# Antibody mutations on UPF0102 protein ID47_10260, one candidate at a time

## The starting design and how it sits

The target is UPF0102 protein ID47_10260, from Alphaproteobacteria. The binder is an antibody Fv, a heavy variable domain (H:) paired with a light one (L:). Structures and binding outcomes here are all computed from predicted interfaces; nothing has been measured.

Target sequence: MKWTSYTKGLAAEYLASLFLLFKGYIPQARRYKTPWGEIDLIVKRGKTLVFVEVKKRKYLNCGLEAITAKQRKRIEKAGQVYLGSVNIDFNTVRFDVVIATPKRFYHLKDAWRTV

Starting design: VH: DVQLQESGPSLVKPSQTLSLTCSVTGDSKTYSAWSWIRKFPGNRLEYMGYVFSSEFTYYNPSLKSRISITRDTSKNQYYLDLNSVTTEDTATYYCANQALNYWGQGTLVTVSA VL: DIVLTQSPATLSVTPGNSVSLSCRASQSIMKFLHWYQQKSHESPRLLIKAASERASGIPSRFSGSGSGTDFTLSINSVETEDFGMYFCQQSASPTKTFGGGTKLEIK

In silico complex, binder last:
């Protein structure tokens, strides 16, 4: 798979969706918009429902920066809106980060937990 | 299609716990989450919360200290417990699926001394 | 909480005429607005989801419009079975809320 560090945001999210699909994560929604914010990807594998933030960075180290508490709460609230809007079978909710670099994707599972 | 039926006592005394059961039949395995809603005298509707087949729940903050919604997936039953009731909890109680497009028939619960 | 204000509280109409019911949200709810009908002694029935999407089995005389804070339910050529209560409901926040209702009655 060809990679560039300058893939447009839309293309990076689409490619991240394909990357996760090959890992068995079935897409549920992309760019899910709510009044509280937007979730880049929502995917499911088995009974695990995953809300995914896609970061586009030149190097992995640049993508490891912490997501702010404010942004985490916004994503969590948007996730609650999604769960209140859909009927979906799951036992686990997880928040992941996918870092898109020119060389490859990095999948950071369970990047934070709700408090 | 799915069918929902509420059951439980129609009269509860103040300070007691109101306990209701939602029994789900039909295509129940198509749906993984169930909600409770109540309608007060005067036609005001209040969303109370939901439970998924998993342990994930959501409760209306106005009820959070008093409400519990639980499930027994083997019986396809979902339960509402509302603690420390007052006469202001008198309402018709409905269960529904998450999308609120399938509703039970409702059960009137009166709270009185 | 997001407050939904419905107007008018009561709407009297002769069958065959068309009506519009209003729902206003206290803040933007995008298209996360749904419409329900409730007749006497019945449970609520979903009419319109996501502001404008007609639910399965709902006659085409029902339509919904709006986005953000102002929403409208339109009923073209009201029929006698349409009389009853109409509620809007938002799902834009984790705590769903309902409007106070509009009673549609025969004139």
């Amino acid at each position: 798979m060809k990679w560039t560090s300058y893939t447009k945001g839309l293309a990076a999210e689409y490619l991240a969706s394909l990357f996760l699909l090959f890992k068995g994560y079935i897409p549920q929604a992309r760019r899910y918009k709510t009044p509280w914010g937007e979730i880049d990807l929502i995917v499911k594998r088995g009974k695990t429902l995953v809300f995914v933030e896609v970061k586009k960075r030149k190097y992995l180290n640049c993508g490891l920066e912490a997501i702010t508490a404010k942004q985490r709460k916004r994503i969590e609230k948007a996730g609650q809106v999604y769960l209140g809007s859909v009927n979906i079978d799951f036992n686990t909710v997880r928040f992941d980060v996918v870092i898109a670099t020119p060389k490859r994707f990095y999948h950071l599972k369970d990047a934070w937990r709700t408090v | 299609d799915v069918q929902l039926q509420e059951s439980g006592p129609s009269l509860v005394k103040p300070s007691q716990t109101l306990s209701l059961t939602c029994s789900v039949t039909g295509d129940s395995k198509t749906y993984s989450a169930w909600s409770w809603i109540r309608k007060f005298p005067g036609n005001r509707l209040e969303y109370m919360g939901y439970v998924f087949s998993s342990e994930f729940t959501y409760y209306n903050p106005s009820l959070k200290s008093r409400i519990s919604i639980t499930r027994d997936t083997s019986k396809n039953q979902y339960y509402l417990d509302l603690n420390s009731v007052t006469t202001e909890d008198t309402a018709t109680y409905y269960c529904a699926n998450q999308a609120l497009n399938y509703w039970g028939q409702g059960t009137l619960v009166t709270v009185s001394a | 909480d997001i407050v939904l204000t419905q107007s008018p509280a009561t709407l009297s109409v002769t069958p065959g005429n068309s009506v519009s019911l209003s729902c206003r949200a206290s803040q933007s709810i995008m298209k996360f607005l749904h419409w329900y009908q409730q007749k006497s002694h019945e449970s609520p029935r979903l009419l319109i989801k996501a502001a404008s999407e007609r639910a399965s089995g709902i006659p085409s005389r029902f339509s919904g419009s709006g986005s953000g804070t102002d929403f409208t339910l339109s009923i073209n050529s009201v029929e006698t079975e349409d009389f009853g209560m109409y509620f809007c409901q938002q799902s834009a926040s984790p705590t769903k809320t309902f409007g106070g209702g509009t009673k549609l009655e025969i004139k």

Residues are numbered sequentially along each chain, and those without a prefix belong to the target. Both chains touch the target in the starting model. H:F52 and H:F56, in the second heavy loop, cover greasy L83 and F90, and H:F56 also reaches V93. In the first heavy loop, the backbones of H:T30 and H:S32 hydrogen-bond to N87. The light chain holds the other side: L:M30 and L:F32 rest on P35, L:A92 and L:S93 meet W36, and L:P94 lies against K77 and Q80.

Each candidate mutates the incumbent, the best design so far, and replaces it only if predicted to bind better.

## H:F52L + H:F56S

Problem: Does binding survive H:F52L + H:F56S intact?

Solution: No, it is predicted to weaken, and the starting design stays the incumbent. Both phenylalanines sit on L83 and F90. The model gives no reliable placement for their replacements, so the new contacts can't be read. A likely factor is that serine is too small and polar to cover the greasy surface under H:F56, but the two mutations aren't separated.

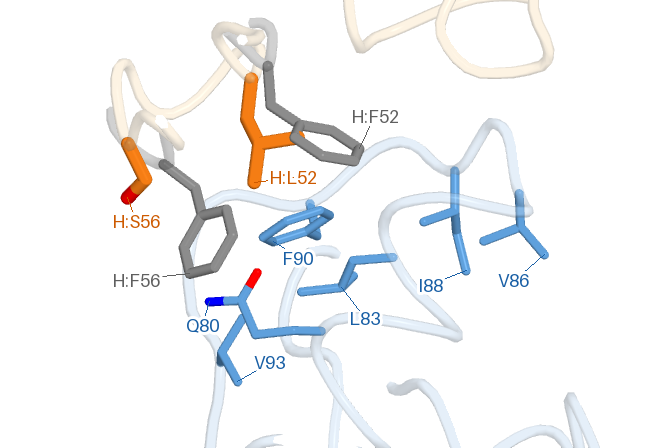
H:F52L and H:F56S laid onto the earlier design's pose, with old side chains gray, new ones orange and target residues Q80, L83, V86, I88, F90 and V93 blue. Each close-up shows one of several predicted models, with close polar atoms joined by dashes; only those that persist from model to model count as bonds in the text.

## H:T30D + H:F52I

Problem: Is the H:T30D + H:F52I variant predicted to strengthen or weaken binding to the target?

Solution: Predicted to weaken it, by a large margin, so the incumbent is unchanged. H:T30 holds N87 through its backbone, and H:F52 packs against L83 and F90. Neither new residue is placed with confidence. Aspartate brings a negative charge close to the target's own D89, which may be unfavorable, though H:F52I could equally share the blame.

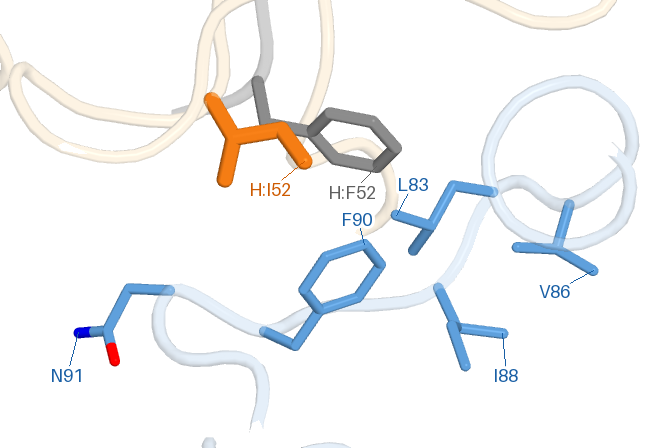
H:F52I with target residues L83, V86, I88, F90 and N91.

## H:F56Y + L:A92G

Problem: Would the H:F56Y + L:A92G variant bind the target weaker than the incumbent, or stronger?

Solution: Stronger, by prediction, and both mutations are carried forward. H:Y56 still packs on L83 and F90 and gains a hydrogen bond to Q80, while giving up V93. In the third light loop, L:G92 loses the packing on P35 but keeps its backbone hydrogen bond to W36. H:F52 also lets go of L83. Tyrosine probably helps by staying aromatic while adding a polar group, though the pair was only tried together.

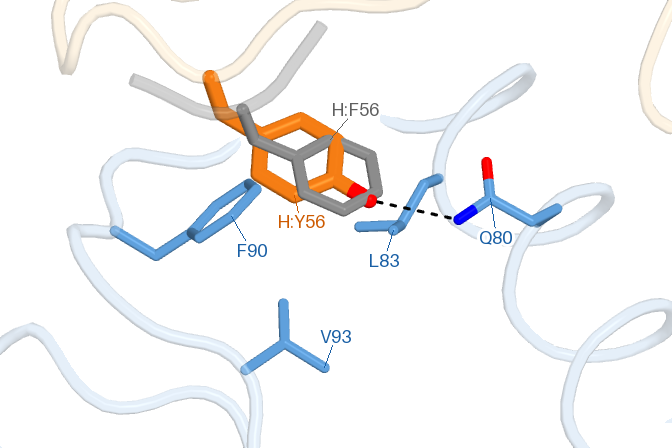
H:F56Y with target residues Q80, L83, F90 and V93.

## H:S54D + L:G92A + L:S93D

Problem: Does binding survive H:S54D + L:G92A + L:S93D intact?

Solution: No, it is predicted to weaken greatly, and the incumbent stays. H:S54 hydrogen-bonds to the backbone of F90, L:G92 uses its own backbone to hold W36, and L:S93 packs on W36. All three replacements lack a trustworthy position. L:A92 was present in the starting design, so the two new aspartates are the likelier burden; both put charge where a small, neutral serine had fitted.

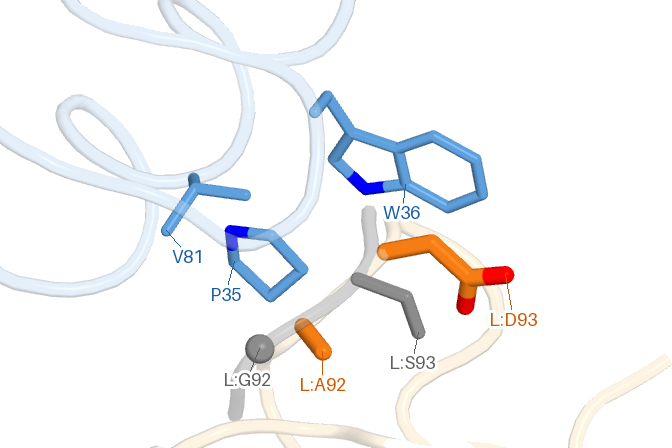
L:G92A and L:S93D with target residues P35, W36 and V81.

## L:M30D + L:P94Y

Problem: Is the L:M30D + L:P94Y variant predicted to strengthen or weaken binding to the target?

Solution: Predicted to weaken it, again by a large margin; the incumbent is kept. L:M30, in the first light loop, packs on K33, T34 and P35, and L:P94 packs on K77 and Q80. The model settles on no dependable pose for either new side chain. Aspartate gives up methionine's greasy bulk, a plausible cost beside P35, but the share due to L:P94Y is unknown.

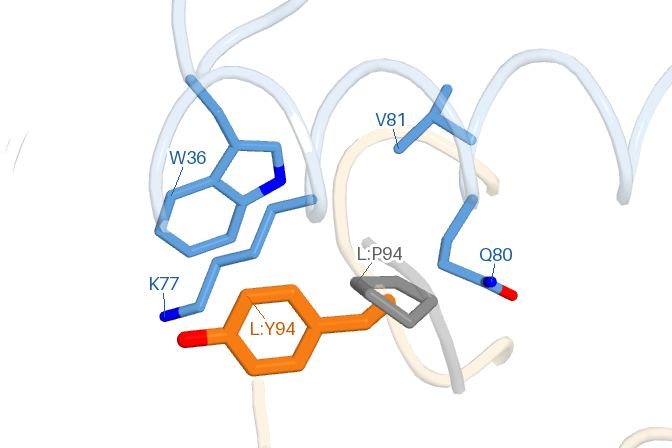
L:P94Y laid onto the earlier design's pose, with target residues W36, K77, Q80 and V81.

## L:S28N + L:S91N + L:S93L

Problem: Would the L:S28N + L:S91N + L:S93L variant bind the target weaker than the incumbent, or stronger?

Solution: Weaker, by prediction, so none of the three is adopted. L:N28 only grazes P35, as the serine did. L:N91 gains a hydrogen bond with S85, and L:L93 still packs on W36. Across the interface, however, H:Y56 loses its hydrogen bond to Q80. That loss may contribute, but the contacts close to the mutations don't account for the result.

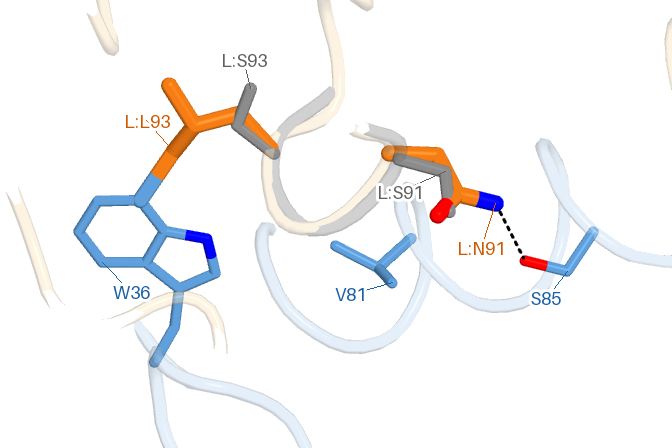
L:S93L and L:S91N with target residues W36, V81 and S85.

## L:I29V + L:G92W

Problem: Does binding survive L:I29V + L:G92W intact?

Solution: No, the prediction is a large loss, and the incumbent stands. L:I29 makes only slight contact with P35, while L:G92 holds W36 through its backbone. The new residues can't be placed reliably. Tryptophan is the largest side chain and glycine has none, so crowding at position 92 is the likelier trouble, though L:I29V wasn't tested apart.

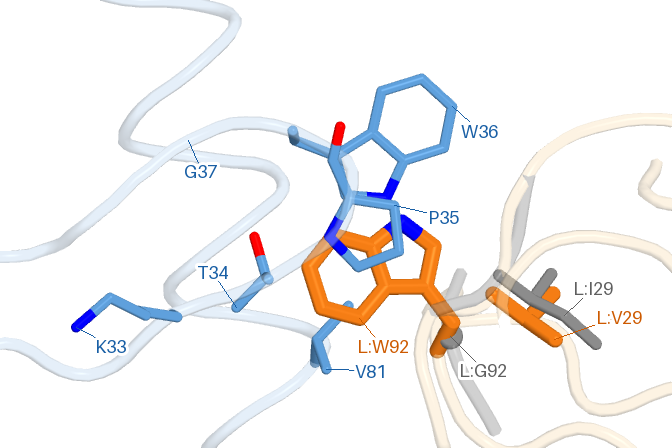
L:G92W and L:I29V laid onto the earlier design's pose, with target residues K33, T34, P35, W36, G37 and V81.

## L:G92L + L:S93Y

Problem: Is the L:G92L + L:S93Y variant predicted to strengthen or weaken binding to the target?

Solution: Predicted to weaken it, and strongly; the incumbent is retained. Both positions lie against W36, one by a backbone hydrogen bond and the other by packing. Neither replacement settles into a clear pose. Two small residues become two bulky ones, so lack of room is a reasonable inference, without showing which matters more.

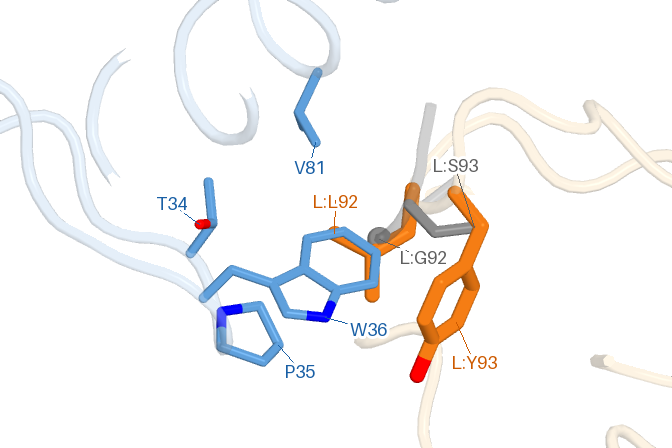
L:G92L and L:S93Y with target residues T34, P35, W36 and V81.

## H:Y31R + H:Y56F + L:F32I

Problem: Would the H:Y31R + H:Y56F + L:F32I variant bind the target weaker than the incumbent, or stronger?

Solution: Much weaker, by prediction, and the incumbent remains. H:Y31 packs on N87, H:Y56 bonds to Q80 and covers L83 and F90, and L:F32 packs on P35 and V81. No replacement has a dependable pose. Phenylalanine at H:56 served in the starting design, so that reversion alone seems unlikely to explain so large a drop. The other two can't be told apart.

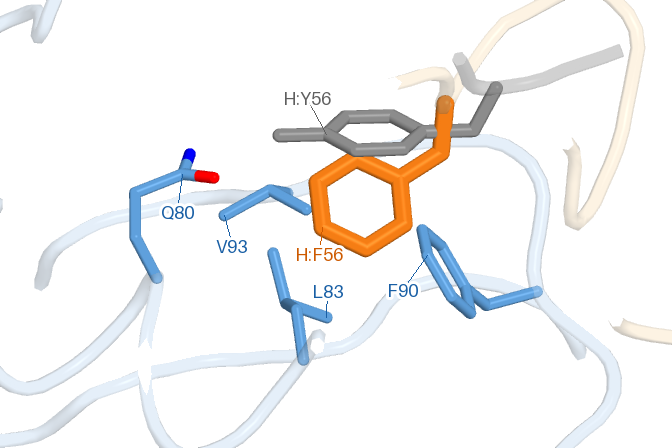
H:Y56F laid onto the earlier design's pose, with target residues Q80, L83, F90 and V93.

## H:Y31Q + L:P94E

Problem: Does binding survive H:Y31Q + L:P94E intact?

Solution: No, it is predicted to weaken by a large margin, so the incumbent holds. H:Y31 packs on N87 and L:P94 on K77 and Q80; the model is unsure where either new side chain goes. Glutamate beside the positive K77 might look attractive on charge alone, yet the prediction is poor. The contacts leave the reason open.

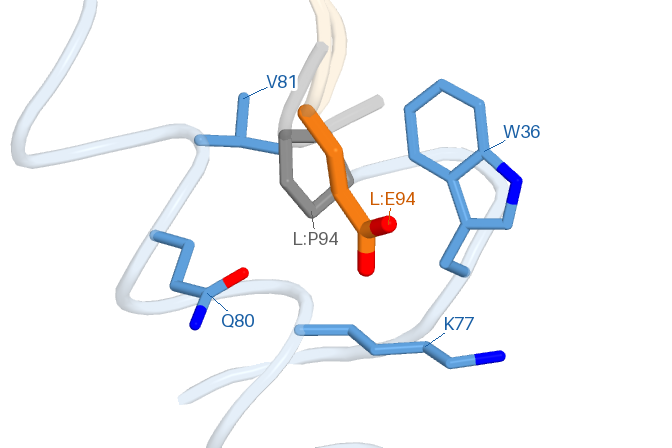
L:P94E with target residues W36, K77, Q80 and V81.

## H:S32K + H:F52K

Problem: Is the H:S32K + H:F52K variant predicted to strengthen or weaken binding to the target?

Solution: Predicted to strengthen it, and both lysines join the incumbent. H:K32 keeps the backbone hydrogen bond to N87 and now packs on N87, I88 and D89. H:K52 still packs on F90 while its side chain hydrogen-bonds to the backbone of L83 and V86. H:S54 gains hydrogen bonds to D89 and H:Q98 one to the backbone of G84, while H:Y31 loses its packing on N87. Lysine's long chain with a polar tip probably suits position 52, but the pair shares the credit.

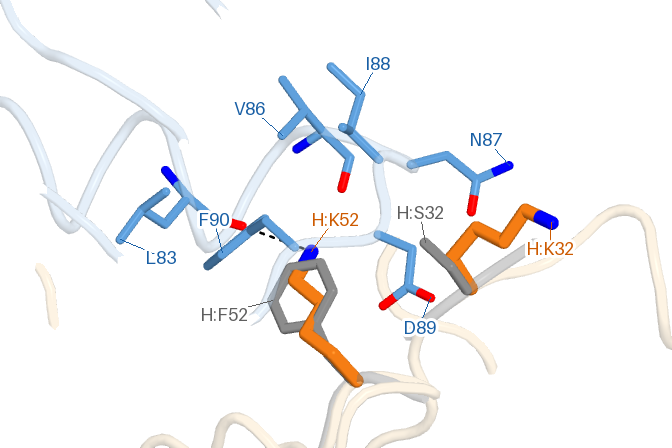
H:F52K and H:S32K with target residues L83, V86, N87, I88, D89 and F90.

## H:Y31S + L:F32Y

Problem: Would the H:Y31S + L:F32Y variant bind the target weaker than the incumbent, or stronger?

Solution: Probably neither; predicted binding is about equal, and the incumbent is kept. Position H:31 by now only skims N87, with tyrosine or serine alike. L:Y32 keeps P35 and V81, drops T34 and gains a hydrogen bond to the backbone of K33. The ring survives, which may be why little changes.

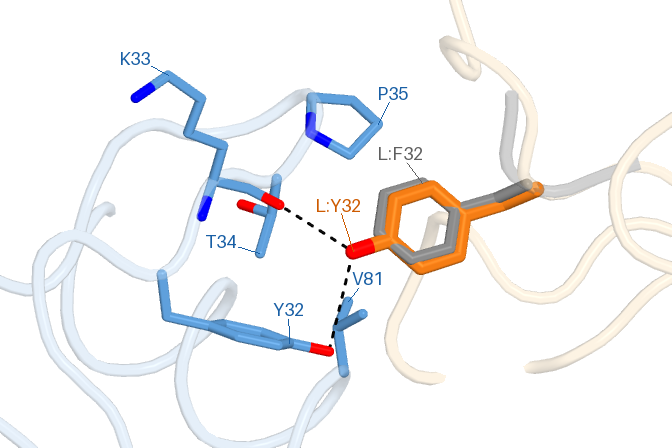
L:F32Y with target residues Y32, K33, T34, P35 and V81.

## H:K32V + H:A33G + H:Y50W

Problem: Does binding survive H:K32V + H:A33G + H:Y50W intact?

Solution: Yes, and it is predicted to improve; all three mutations are carried forward. H:V32 keeps every contact of the lysine: the backbone hydrogen bond to N87 and the packing on N87, I88 and D89. H:G33 touches N87 as lightly as alanine did. H:W50, in the second heavy loop, packs on L83 as well as G84, while H:Q98 loses its hydrogen bond to G84. Tryptophan's larger aromatic surface is a plausible source of the gain, though not an isolated one.

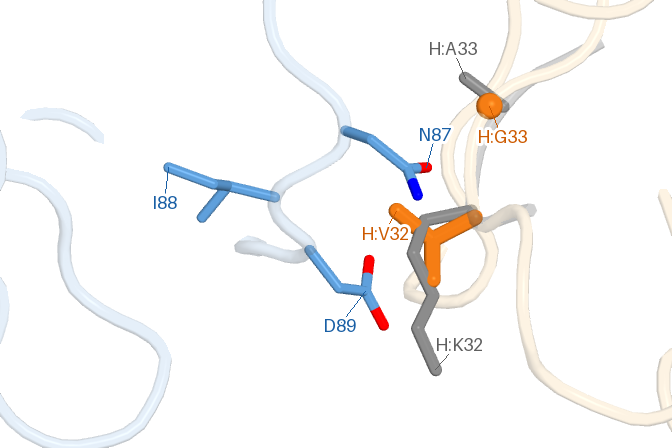
H:K32V and H:A33G with target residues N87, I88 and D89.

## H:S53T + L:I29M + L:F32W

Problem: Is the H:S53T + L:I29M + L:F32W variant predicted to strengthen or weaken binding to the target?

Solution: Neither; predicted binding stays about the same, and the incumbent is unchanged. H:T53 loses a backbone hydrogen bond to D89. L:M29 now packs on P35, and L:W32 trades P35 for Y32 while keeping V81. L:I2 also picks up W36, and L:P94 picks up V81. Gains and losses may simply cancel.

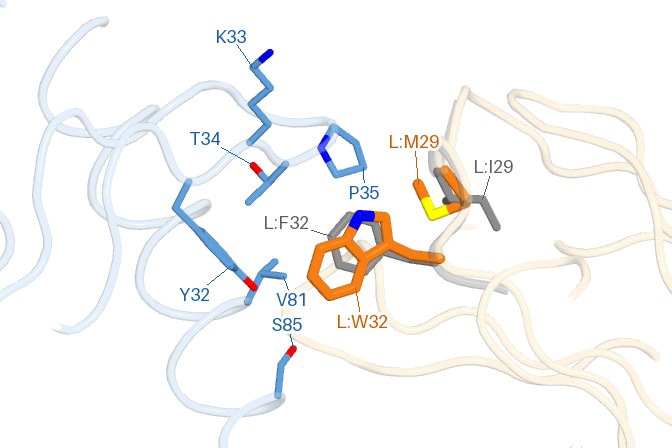
L:F32W and L:I29M with target residues Y32, K33, T34, P35, V81 and S85.

## H:Y56N + H:Y58R

Problem: Would the H:Y56N + H:Y58R variant bind the target weaker than the incumbent, or stronger?

Solution: Weaker, by prediction, so neither mutation is kept. H:Y56 packs on L83, F90, N91 and V93; asparagine keeps only F90, adding a hydrogen bond to its backbone. H:R58 gains a hydrogen bond to Q80, and H:Q98 regains one to the backbone of G84. These polar gains apparently don't repay the lost aromatic cover.

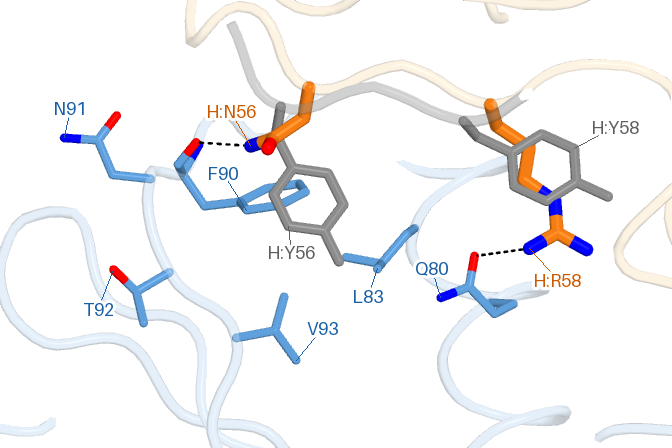
H:Y56N and H:Y58R with target residues Q80, L83, F90, N91, T92 and V93.

## The final design

The overall best is therefore the incumbent from H:K32V + H:A33G + H:Y50W. It differs from the start by H:S32V, H:A33G, H:Y50W, H:F52K, H:F56Y and L:A92G, and is predicted to bind far better.

Final design: VH: DVQLQESGPSLVKPSQTLSLTCSVTGDSKTYVGWSWIRKFPGNRLEYMGWVKSSEYTYYNPSLKSRISITRDTSKNQYYLDLNSVTTEDTATYYCANQALNYWGQGTLVTVSA VL: DIVLTQSPATLSVTPGNSVSLSCRASQSIMKFLHWYQQKSHESPRLLIKAASERASGIPSRFSGSGSGTDFTLSINSVETEDFGMYFCQQSGSPTKTFGGGTKLEIK

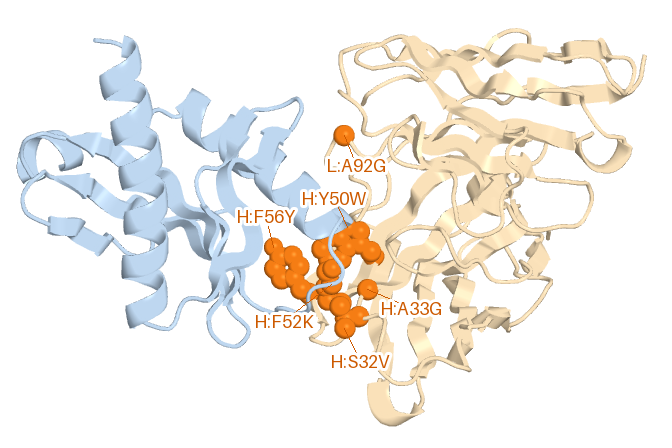
The whole final complex, with the target pale blue, the binder pale orange and the side chains that differ from the start shown as orange spheres.

## What this target wants from a binder

The predictions favor an aromatic residue at H:56 over L83, F90 and V93. Tyrosine is in the best design, phenylalanine served at the start, and small or polar replacements came only in weaker candidates. Beside it, they favor tryptophan at H:50 and lysine at H:52, which combines packing on F90 with hydrogen bonds to the target's backbone. Leucine and isoleucine at H:52 appeared only in losing pairs.

Around N87 to F90, the modelled hold relies on the backbones of H:30 and H:32 and on a small serine at H:54. Valine at H:32 packs as well as lysine. Aspartate at H:30 or H:54 is best avoided, though each was tested only in company.

On the light chain, an aromatic at L:32 seems sufficient, since phenylalanine, tyrosine and tryptophan score alike in their combinations. Greasy L:M30 suits P35. Next to W36, keep L:92 very small and L:93 as serine: bulky or charged replacements there came only with predicted losses. L:P94 is also best left alone, since both substitutions tried there sat in much weaker pairs. None of these light-chain warnings was isolated to a single mutation, so they are cautions rather than rules.